Q: What is the target, and where does the binder sit?

A: It is a Fic family protein from Enterobacteriaceae, possibly just one domain. The site is largely helical, with a short strand and several loops. Every structure here is computed, and every effect on binding is judged from a modelled interface rather than measured.

Q: Here is the target: LEGKRVREPAKDIQEVRNAIRAYELMPGWHAANISDLLTAHKTLMTGLVDRPGALRGGNVGIYRGTQVIHMAPPAAQVPRLIADLLSWLEHTELHPLIASSVFHYEFEFIHPFADGNGRMGRLWQTLILSPWRQELAWLPVETLI

And the starting minibinder, our first template: ESKFKKALKKLVKNAPKQNHSEFKKSLDKFLEKYGYDDDLDLEDIIILYIVLIDIGYSFKIYFT

Predicted complex (target, then binder):
């Protein structure tokens, strides 16, 4: 390797600006609303990816060389799987900590966006927990993990 | 030691040996039996939270 990877300061700043904006808007989002989910991804990822706010159109897998070890659900199934997950979230009577963790587990398995799923998952955990503990709505998602 | 904690330890012990479908079935059964108990200790709920976050975090690492 001839050189070090140089950090991209403009992208780092954009990422921070996007996160701040998302937390400012979060009180107006409903956790079980698909439109709010897409808007949140757009907010977090604007200027960082080609299609902010869009569910993935391609398949995602874990590879060893050319061998696929594990596949996320097919892209064609993502809209239905997310709708089912959000419907479950809307109707669940589980304790918010349990519900948020089950949601996070399922969300990350579905992997609904081409990029930014980790940030989205953390943001949504904060959103799901906020009605139970209002003080959590003031904290960045990364302080919750 | 509560029945919830005993069952949680079993769920966690078996998780590395299970694929997603198998673990989800185990998790659903566990939650059906123990997830709605009015007497759940917050400490035990936090342990379950941590376990599920750790599992979901592994998907994040692999799928990016």
């Amino acid at each position: 390797l001839e050189g070090k990877r140089v950090r991209e300061p403009a992208k780092d700043i954009q990422e921070v600006r996007n996160a701040i904006r998302a937390y400012e808007l979060m009180p107006g989002w409903h956790a079980a609303n698909i439109s709010d989910l897409l808007t949140a991804h757009k907010t977090l990822m604007t200027g960082l990816v080609d299609r902010p706010g869009a569910l993935r159109g391609g398949n995602v897998g874990i590879y060893r060389g050319t061998q696929v070890i594990h596949m996320a659900p097919p892209a064609a199934q993502v809209p239905r799987l997310i709708a089912d997950l959000l419907s479950w979230l809307e109707h669940t009577e589980l304790h918010p900590l349990i519900a948020s963790s089950v949601f996070h587990y399922e969300f990350e398995f579905i992997h609904p966006f081409a990029d930014g799923n980790g940030r989205m998952g953390r943001l949504w955990q904060t959103l799901i927990l906020s009605p139970w503990r209002q003080e959590l709505a003031w904290l960045p998602v990364e302080t919750l993990i | 030691e509560s029945k919830f904690k005993k069952a949680l330890k079993k769920l966690v012990k078996n998780a590395p040996k299970q694929n997603h479908s198998e673990f989800k079935k185990s998790l659903d059964k566990f939650l059906e039996k123990y997830g709605y108990d009015d007497d759940l200790d917050l400490e035990d709920i936090i342990i379950l939270y941590i376990v599920l976050i750790d599992i979901g975090y592994s998907f994040k690492i692999y799928f990016t």

Each step modifies the template, the best design so far, and replacements always name binder residues. What happens with Leu31→Ala, Leu48→Pro and Tyr57→Lys?

A: Leu48, in the binder's third helix, rests against target Ile98, while Leu31 and Tyr57 only graze the target. The combination is predicted to weaken binding sharply, leaving no reliable pose. Proline probably disrupts the helix, though its effect is not isolated.

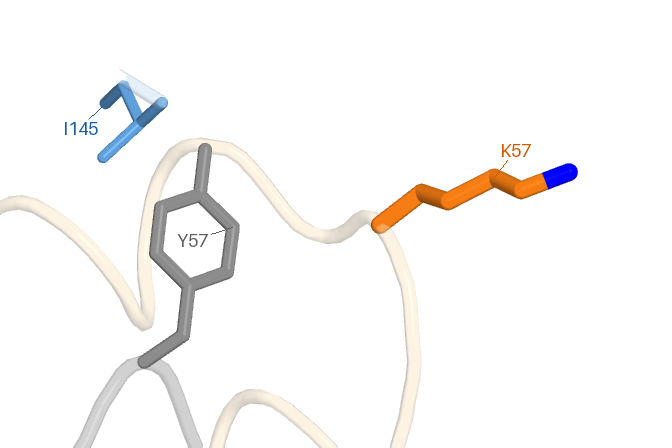
Tyr57→Lys near target Ile145, with the variant laid onto the earlier pose, the old side chain gray, the new one orange and the target blue. The close-ups each come from a single predicted structure, whose polar contacts are dashed; the text follows the consensus of the predictions, so the two can differ.

Q: What about Ile50→Phe and Phe63→Met?

A: Neither Ile50, in the third helix, nor Phe63, in the tail, has a steady target contact. The pair is expected to enhance affinity and enters the template. Phe50 brushes target Val141 and Met63 meets target Ala114, while binder Lys60 leaves target Gly118. Added nonpolar contact from either replacement may explain the gain.

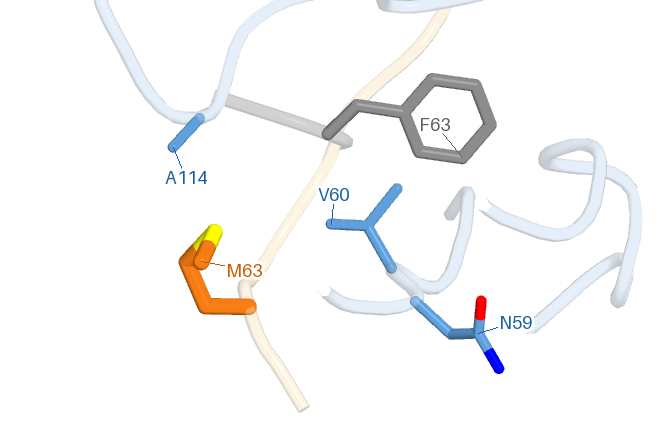
Phe63→Met near target Asn59, Val60 and Ala114, with the old binder laid onto the new pose.

Q: And Leu52→Ile alone?

A: Leu52, in the third helix, lies against target Ser101 and Val102. This replacement is predicted to strengthen binding greatly and is kept. Ile52 has the same partners, but the backbones of binder Ala15 and Gln18 gain hydrogen bonds to target Arg64, and contacts around target Tyr105 rearrange. Branching nearer the backbone may seat the helix differently, improving the fit elsewhere.

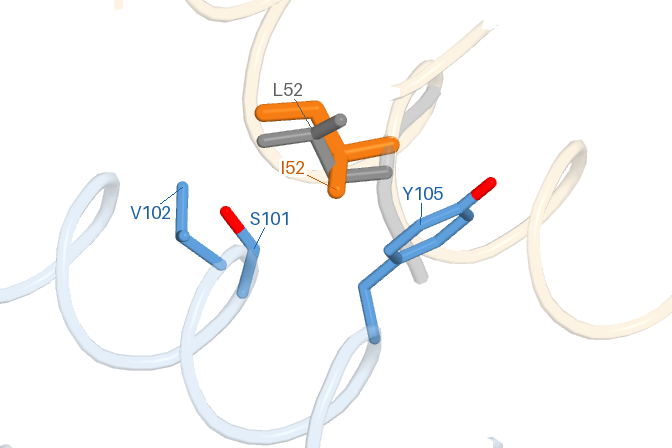
Leu52→Ile beside target Ser101, Val102 and Tyr105.

Q: How do Lys24→Arg, Leu31→Ile and Tyr49→Leu fare?

A: In the second helix, Lys24 touches target Tyr105 and forms a salt bridge with Glu106, and Leu31 touches target Leu94. Tyr49, in the third, contacts target Leu97 and Ser101 and hydrogen-bonds to Gln125. The step is predicted to be very damaging, and the binder cannot be placed reliably. Losing the polar group at position 49 is one possible cause.

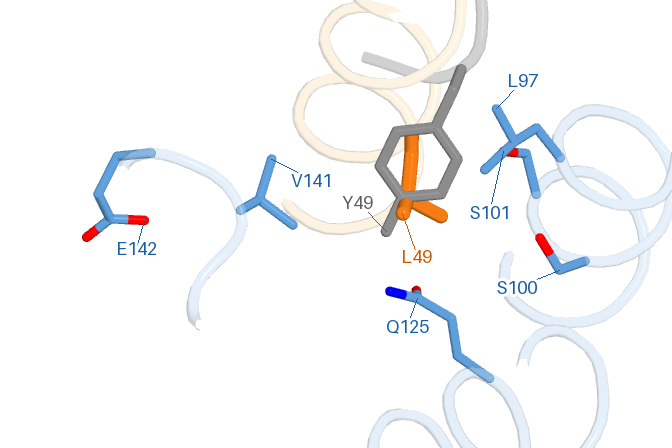
Tyr49→Leu among target Leu97, Ser101 and Gln125.

Q: What if Lys24→Arg comes with Ile45→Leu and Tyr49→His?

A: Lys24 and Tyr49 have the contacts just described, and Ile45, in the third helix, nestles against target His95, Leu97 and Ile98. This set is predicted to be advantageous, and all three carry forward. Arg24 keeps the salt bridge, and Leu45 keeps the same neighbors. His49 still touches target Leu97 and Ser101, now hydrogen-bonding to the Leu97 backbone. A smaller polar ring may suit that spot, but no replacement can be credited alone.

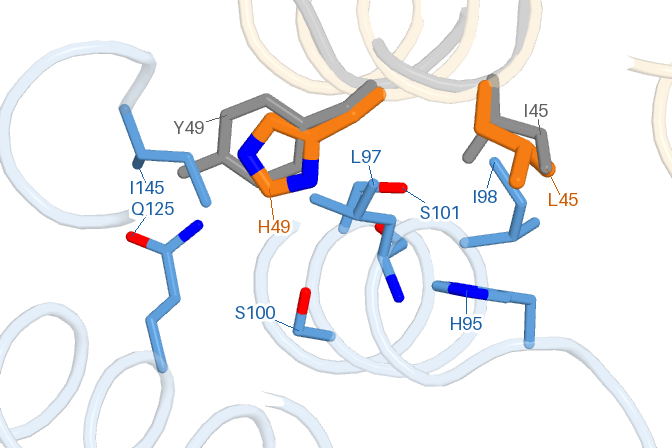
Tyr49→His and Ile45→Leu near target His95, Leu97, Ile98 and Ser101.

Q: What comes of Gly56→Ala and Ile61→Gly?

A: Gly56, in the third helix, skims target Tyr105, and Ile61, on the binder's strand, fits against target Val60, Ile62 and His111. The pair is expected to reduce affinity. Ala56 reaches Tyr105, but Gly61 holds no steady contact, the pose shifts, and backbone bonds to target Arg64 disappear. Glycine plausibly removes a hydrophobic anchor and loosens the strand.

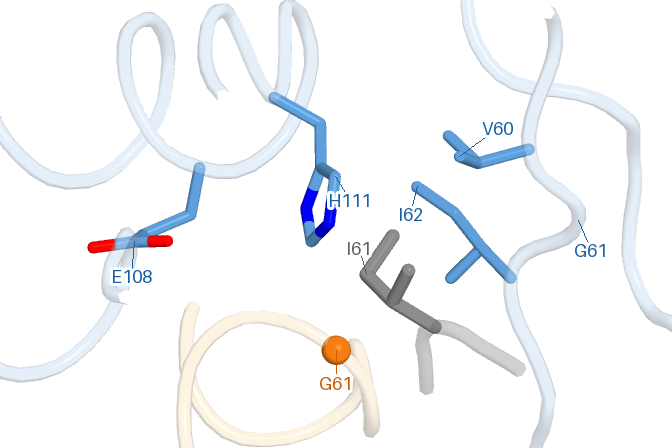
Ile61→Gly beside target Val60, Ile62 and His111.

Q: And Tyr62→Ile with Thr64→Asn?

A: Tyr62 pairs its backbone with target Gly61 and leans on target Tyr63, while the terminal Thr64 only grazes that region. Predicted affinity stays about the same, so the template stands. Ile62 preserves both interactions, and Asn64 brushes target Asn59. Strand pairing uses backbone atoms, which probably lets another strand-friendly side chain serve.

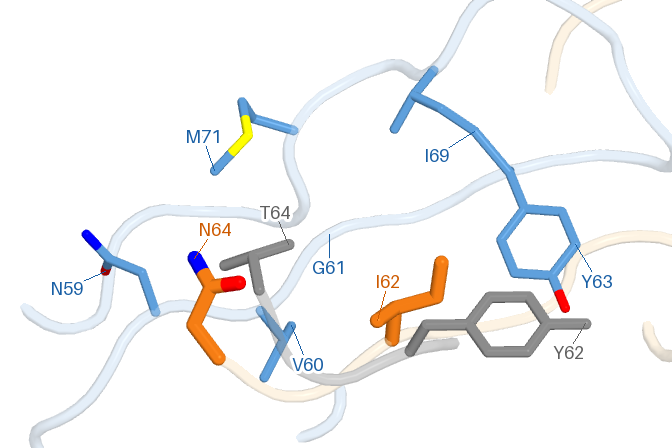
Tyr62→Ile and Thr64→Asn near target Asn59, Gly61 and Tyr63.

Q: What do Leu45→Ile and Leu48→Asp do?

A: Both leucines touch target Ile98, and Leu45 also meets target His95 and Leu97. Binding is predicted to weaken greatly, with no dependable pose. Earlier templates accommodate Ile45, so suspicion falls on Asp48, which would press a charge against a hydrophobic surface.

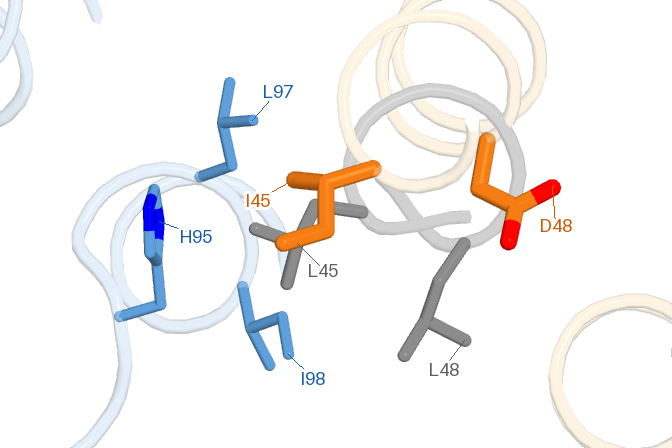
Leu45→Ile and Leu48→Asp by target His95, Leu97 and Ile98.

Q: How about Leu42→Met and Leu48→Tyr?

A: Leu42, early in the third helix, contacts target Trp132, and Leu48 contacts target Ile98. A large reduction in affinity is expected. Both new residues keep those partners, but binder Leu31 leaves target Leu94, and binder His20 trades hydrogen bonds with target Tyr105 for one with Glu106. Tyrosine may be too bulky here, although methionine could contribute.

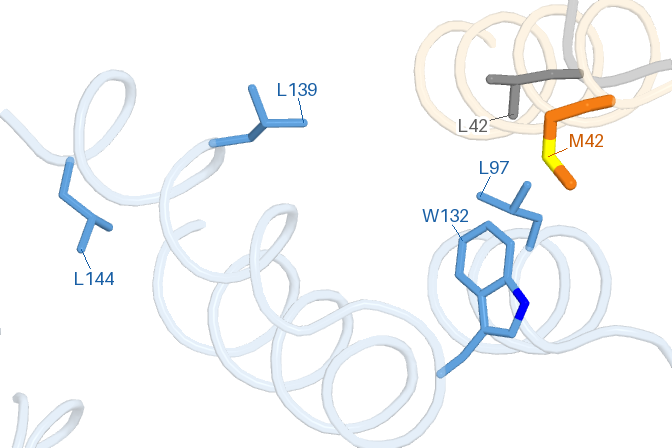
Leu42→Met near target Leu97, Trp132 and Leu144.

Q: What about Gln18→Lys, Lys60→Phe and Met63→Tyr?

A: Gln18, in a loop, bonds through its backbone to target Arg64. Lys60 touches target Tyr63 and pairs with its backbone, and Met63 has no steady contact in this template. The step is predicted to be tolerated, without a gain, and is not kept. Phe60 instead meets target Ile62, His70, Glu108 and Phe109, while Lys18 and the new Tyr63 find no steady partner. The added packing may offset the lost bonds to target Arg64 and Tyr63.

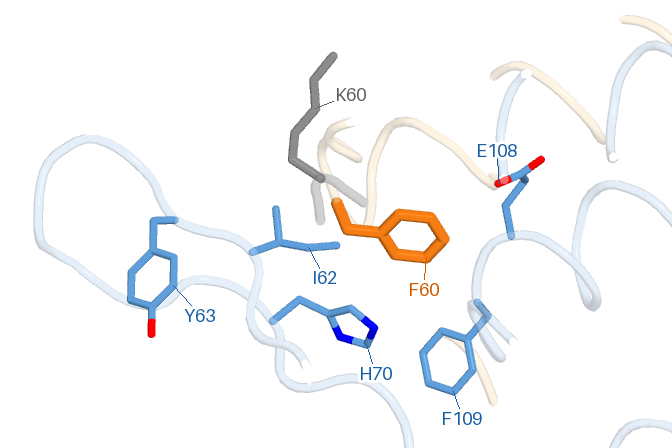
Lys60→Phe among target Ile62, His70, Glu108 and Phe109.

Q: What does Leu42→Glu do alone?

A: Leu42 rests on target Trp132. Little change in affinity is expected, and the template stays. Glu42 still touches Trp132 and adds a salt bridge to target Arg133. The cost of drawing water away from the charges may cancel the benefit of pairing them.

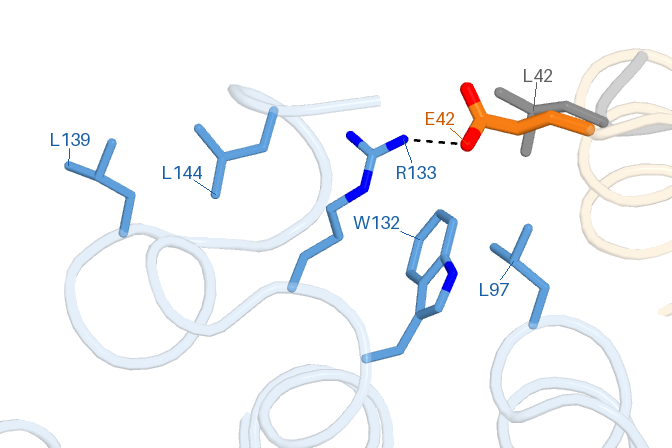
Leu42→Glu beside target Trp132 and Arg133.

Q: And Lys60→Phe by itself?

A: Lys60 pairs with target Tyr63 along the strand. The replacement is predicted to be neutral and is not adopted. Phe60 reaches target Ile62, His70 and Glu108, but that pairing goes, as do backbone bonds to target Arg64. Again, this looks like an even trade.

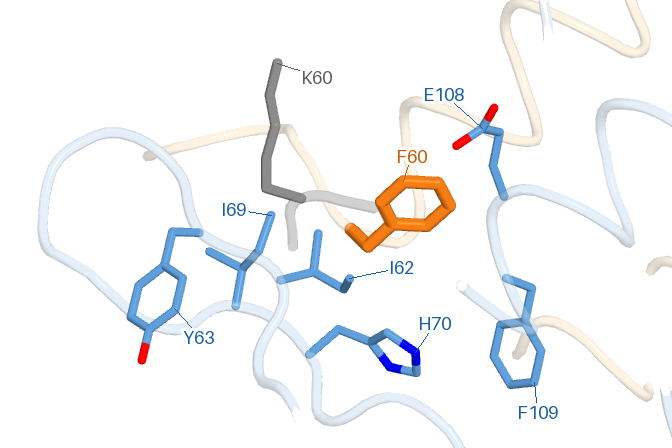
Lys60→Phe near target Ile62, Tyr63, His70 and Glu108.

Q: What follows from Lys5→Glu, Met63→Tyr and Thr64→Asn?

A: Lys5, in the first helix, and Met63 lack steady target contacts, and Thr64 makes only glancing ones. Together the replacements are predicted to weaken binding. The new Tyr63 touches target His111, while Glu5 and Asn64 have no steady partners. These contacts do not explain the loss.

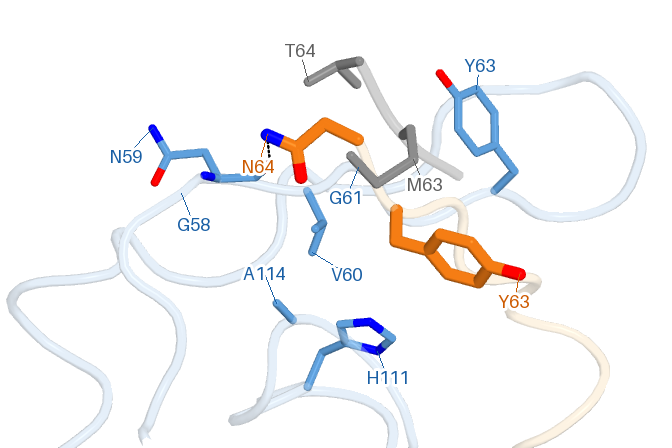
Met63→Tyr and Thr64→Asn near target Asn59, Val60 and His111.

Q: What about just Met63→Tyr and Thr64→Asn?

A: Both old tail residues make little contact, and the pair is predicted to be tolerated, leaving the template as it is. Neither new residue settles on the target. The comparison implicates Lys5→Glu in the previous step, perhaps through the binder's overall charge or helix stability.

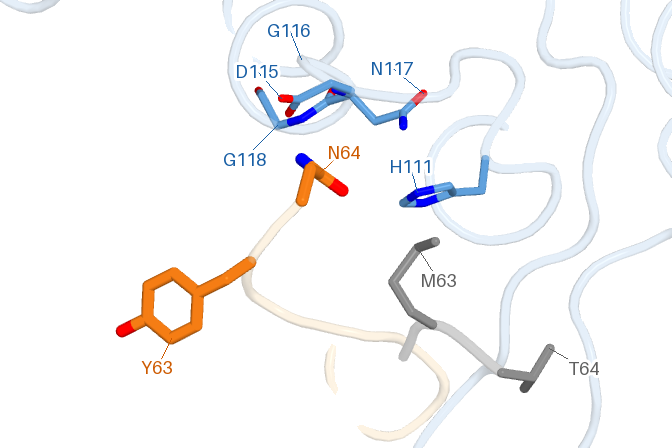
Met63→Tyr and Thr64→Asn near target His111, Asp115 and Asn117, with the old binder laid onto the new pose.

Q: How does Leu42→Glu combine with His49→Leu and Lys60→Phe?

A: Leu42 touches target Trp132, His49 bonds to the backbone of target Leu97, and Lys60 pairs with target Tyr63. The combination is expected to reduce affinity severely, and no trustworthy pose emerges. Since the other two replacements are tolerated singly, Leu49 is the likely cause. Both variants containing it lose their pose, suggesting that this position needs a hydrogen-bonding ring.

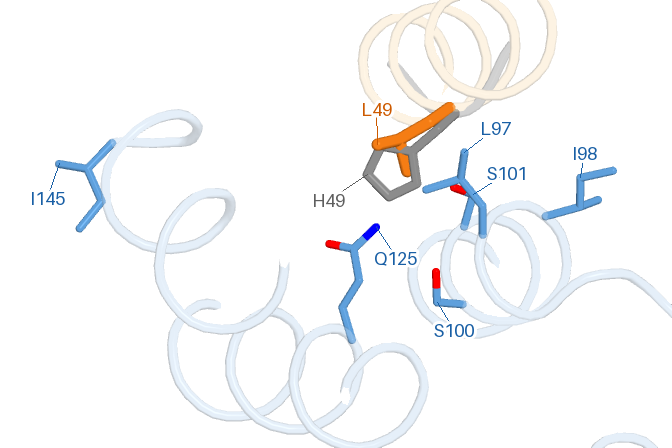
His49→Leu among target Leu97, Ser100, Ser101 and Gln125.

Q: And Phe23→Leu?

A: Phe23, in the second helix, lies against target Tyr105. The replacement is predicted to be damaging. Leu23 still touches Tyr105, but binder His20 loses its bond to that residue's backbone, and binder Ala15 and Gln18 release target Arg64. Contact between the two aromatic rings may help hold this region in position.

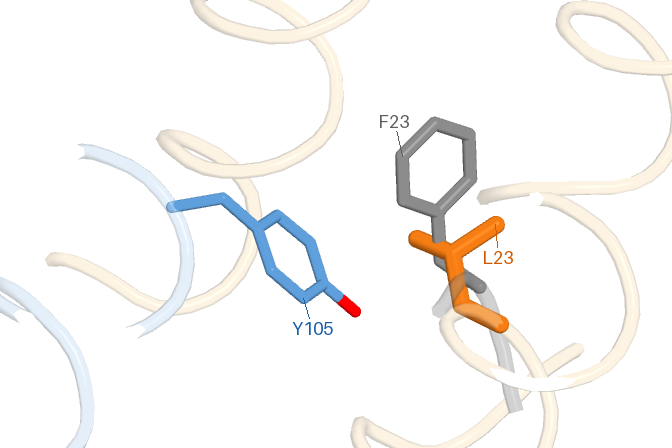
Phe23→Leu against target Tyr105.

Q: What does Thr64→Asn do alone?

A: Thr64 lightly touches the target's strand and nearby loops. Binding is predicted to be essentially unchanged, so threonine stays. Asn64 only brushes target Asn59, which suggests that the terminus contributes little.

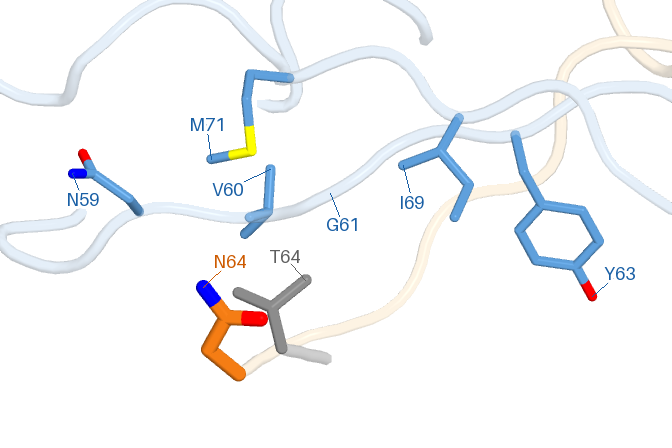
Thr64→Asn near target Asn59, Tyr63 and Met71.

Q: Which design is best overall?

A: It carries Lys24→Arg, Ile45→Leu, Tyr49→His, Ile50→Phe, Leu52→Ile and Phe63→Met. Its interface is confidently modelled, and it is predicted to bind far more strongly than the starting design.

Its sequence is: ESKFKKALKKLVKNAPKQNHSEFRKSLDKFLEKYGYDDDLDLEDLIILHFVIIDIGYSFKIYMT

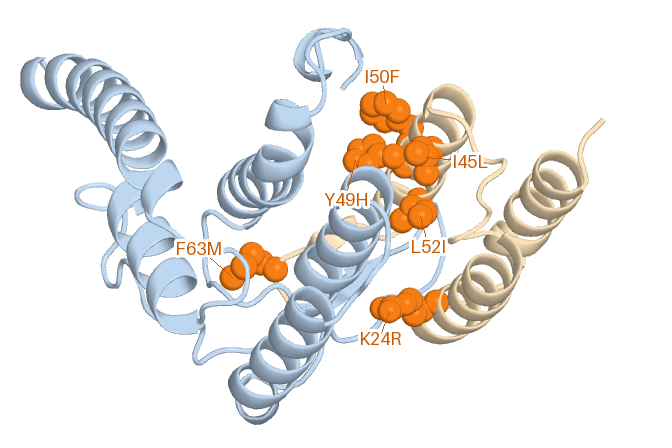
The final complex, with the target pale blue, the binder pale orange and side chains that differ from the start as orange spheres.

Q: So what does this target want from a binder?

A: The predictions favor a closely fitted, mostly hydrophobic third helix. Binder Leu45 and Leu48 cover target Ile98, and Phe50 meets target Leu144 and Ile145. Ile52, the one replacement with a large isolated benefit, sits on target Ser101, Val102 and Tyr105. Among these, position 49 favors a polar ring such as histidine or tyrosine.

On the second helix, they favor His20 and an aromatic Phe23 against target Tyr105, with a positive residue at 24 facing target Glu106. Binder residues 60 to 62 pair with the target's strand, apparently anchored by Ile61, while binder Ala15, Gln18 and Ser58 hydrogen-bond to target Arg64.

Binder positions 42, 60 and 62 to 64 accept some variation. The predictions disfavor leucine at 23 and, judging from combined replacements, proline, aspartate or tyrosine at 48, leucine at 49, glycine at 61 and glutamate at 5.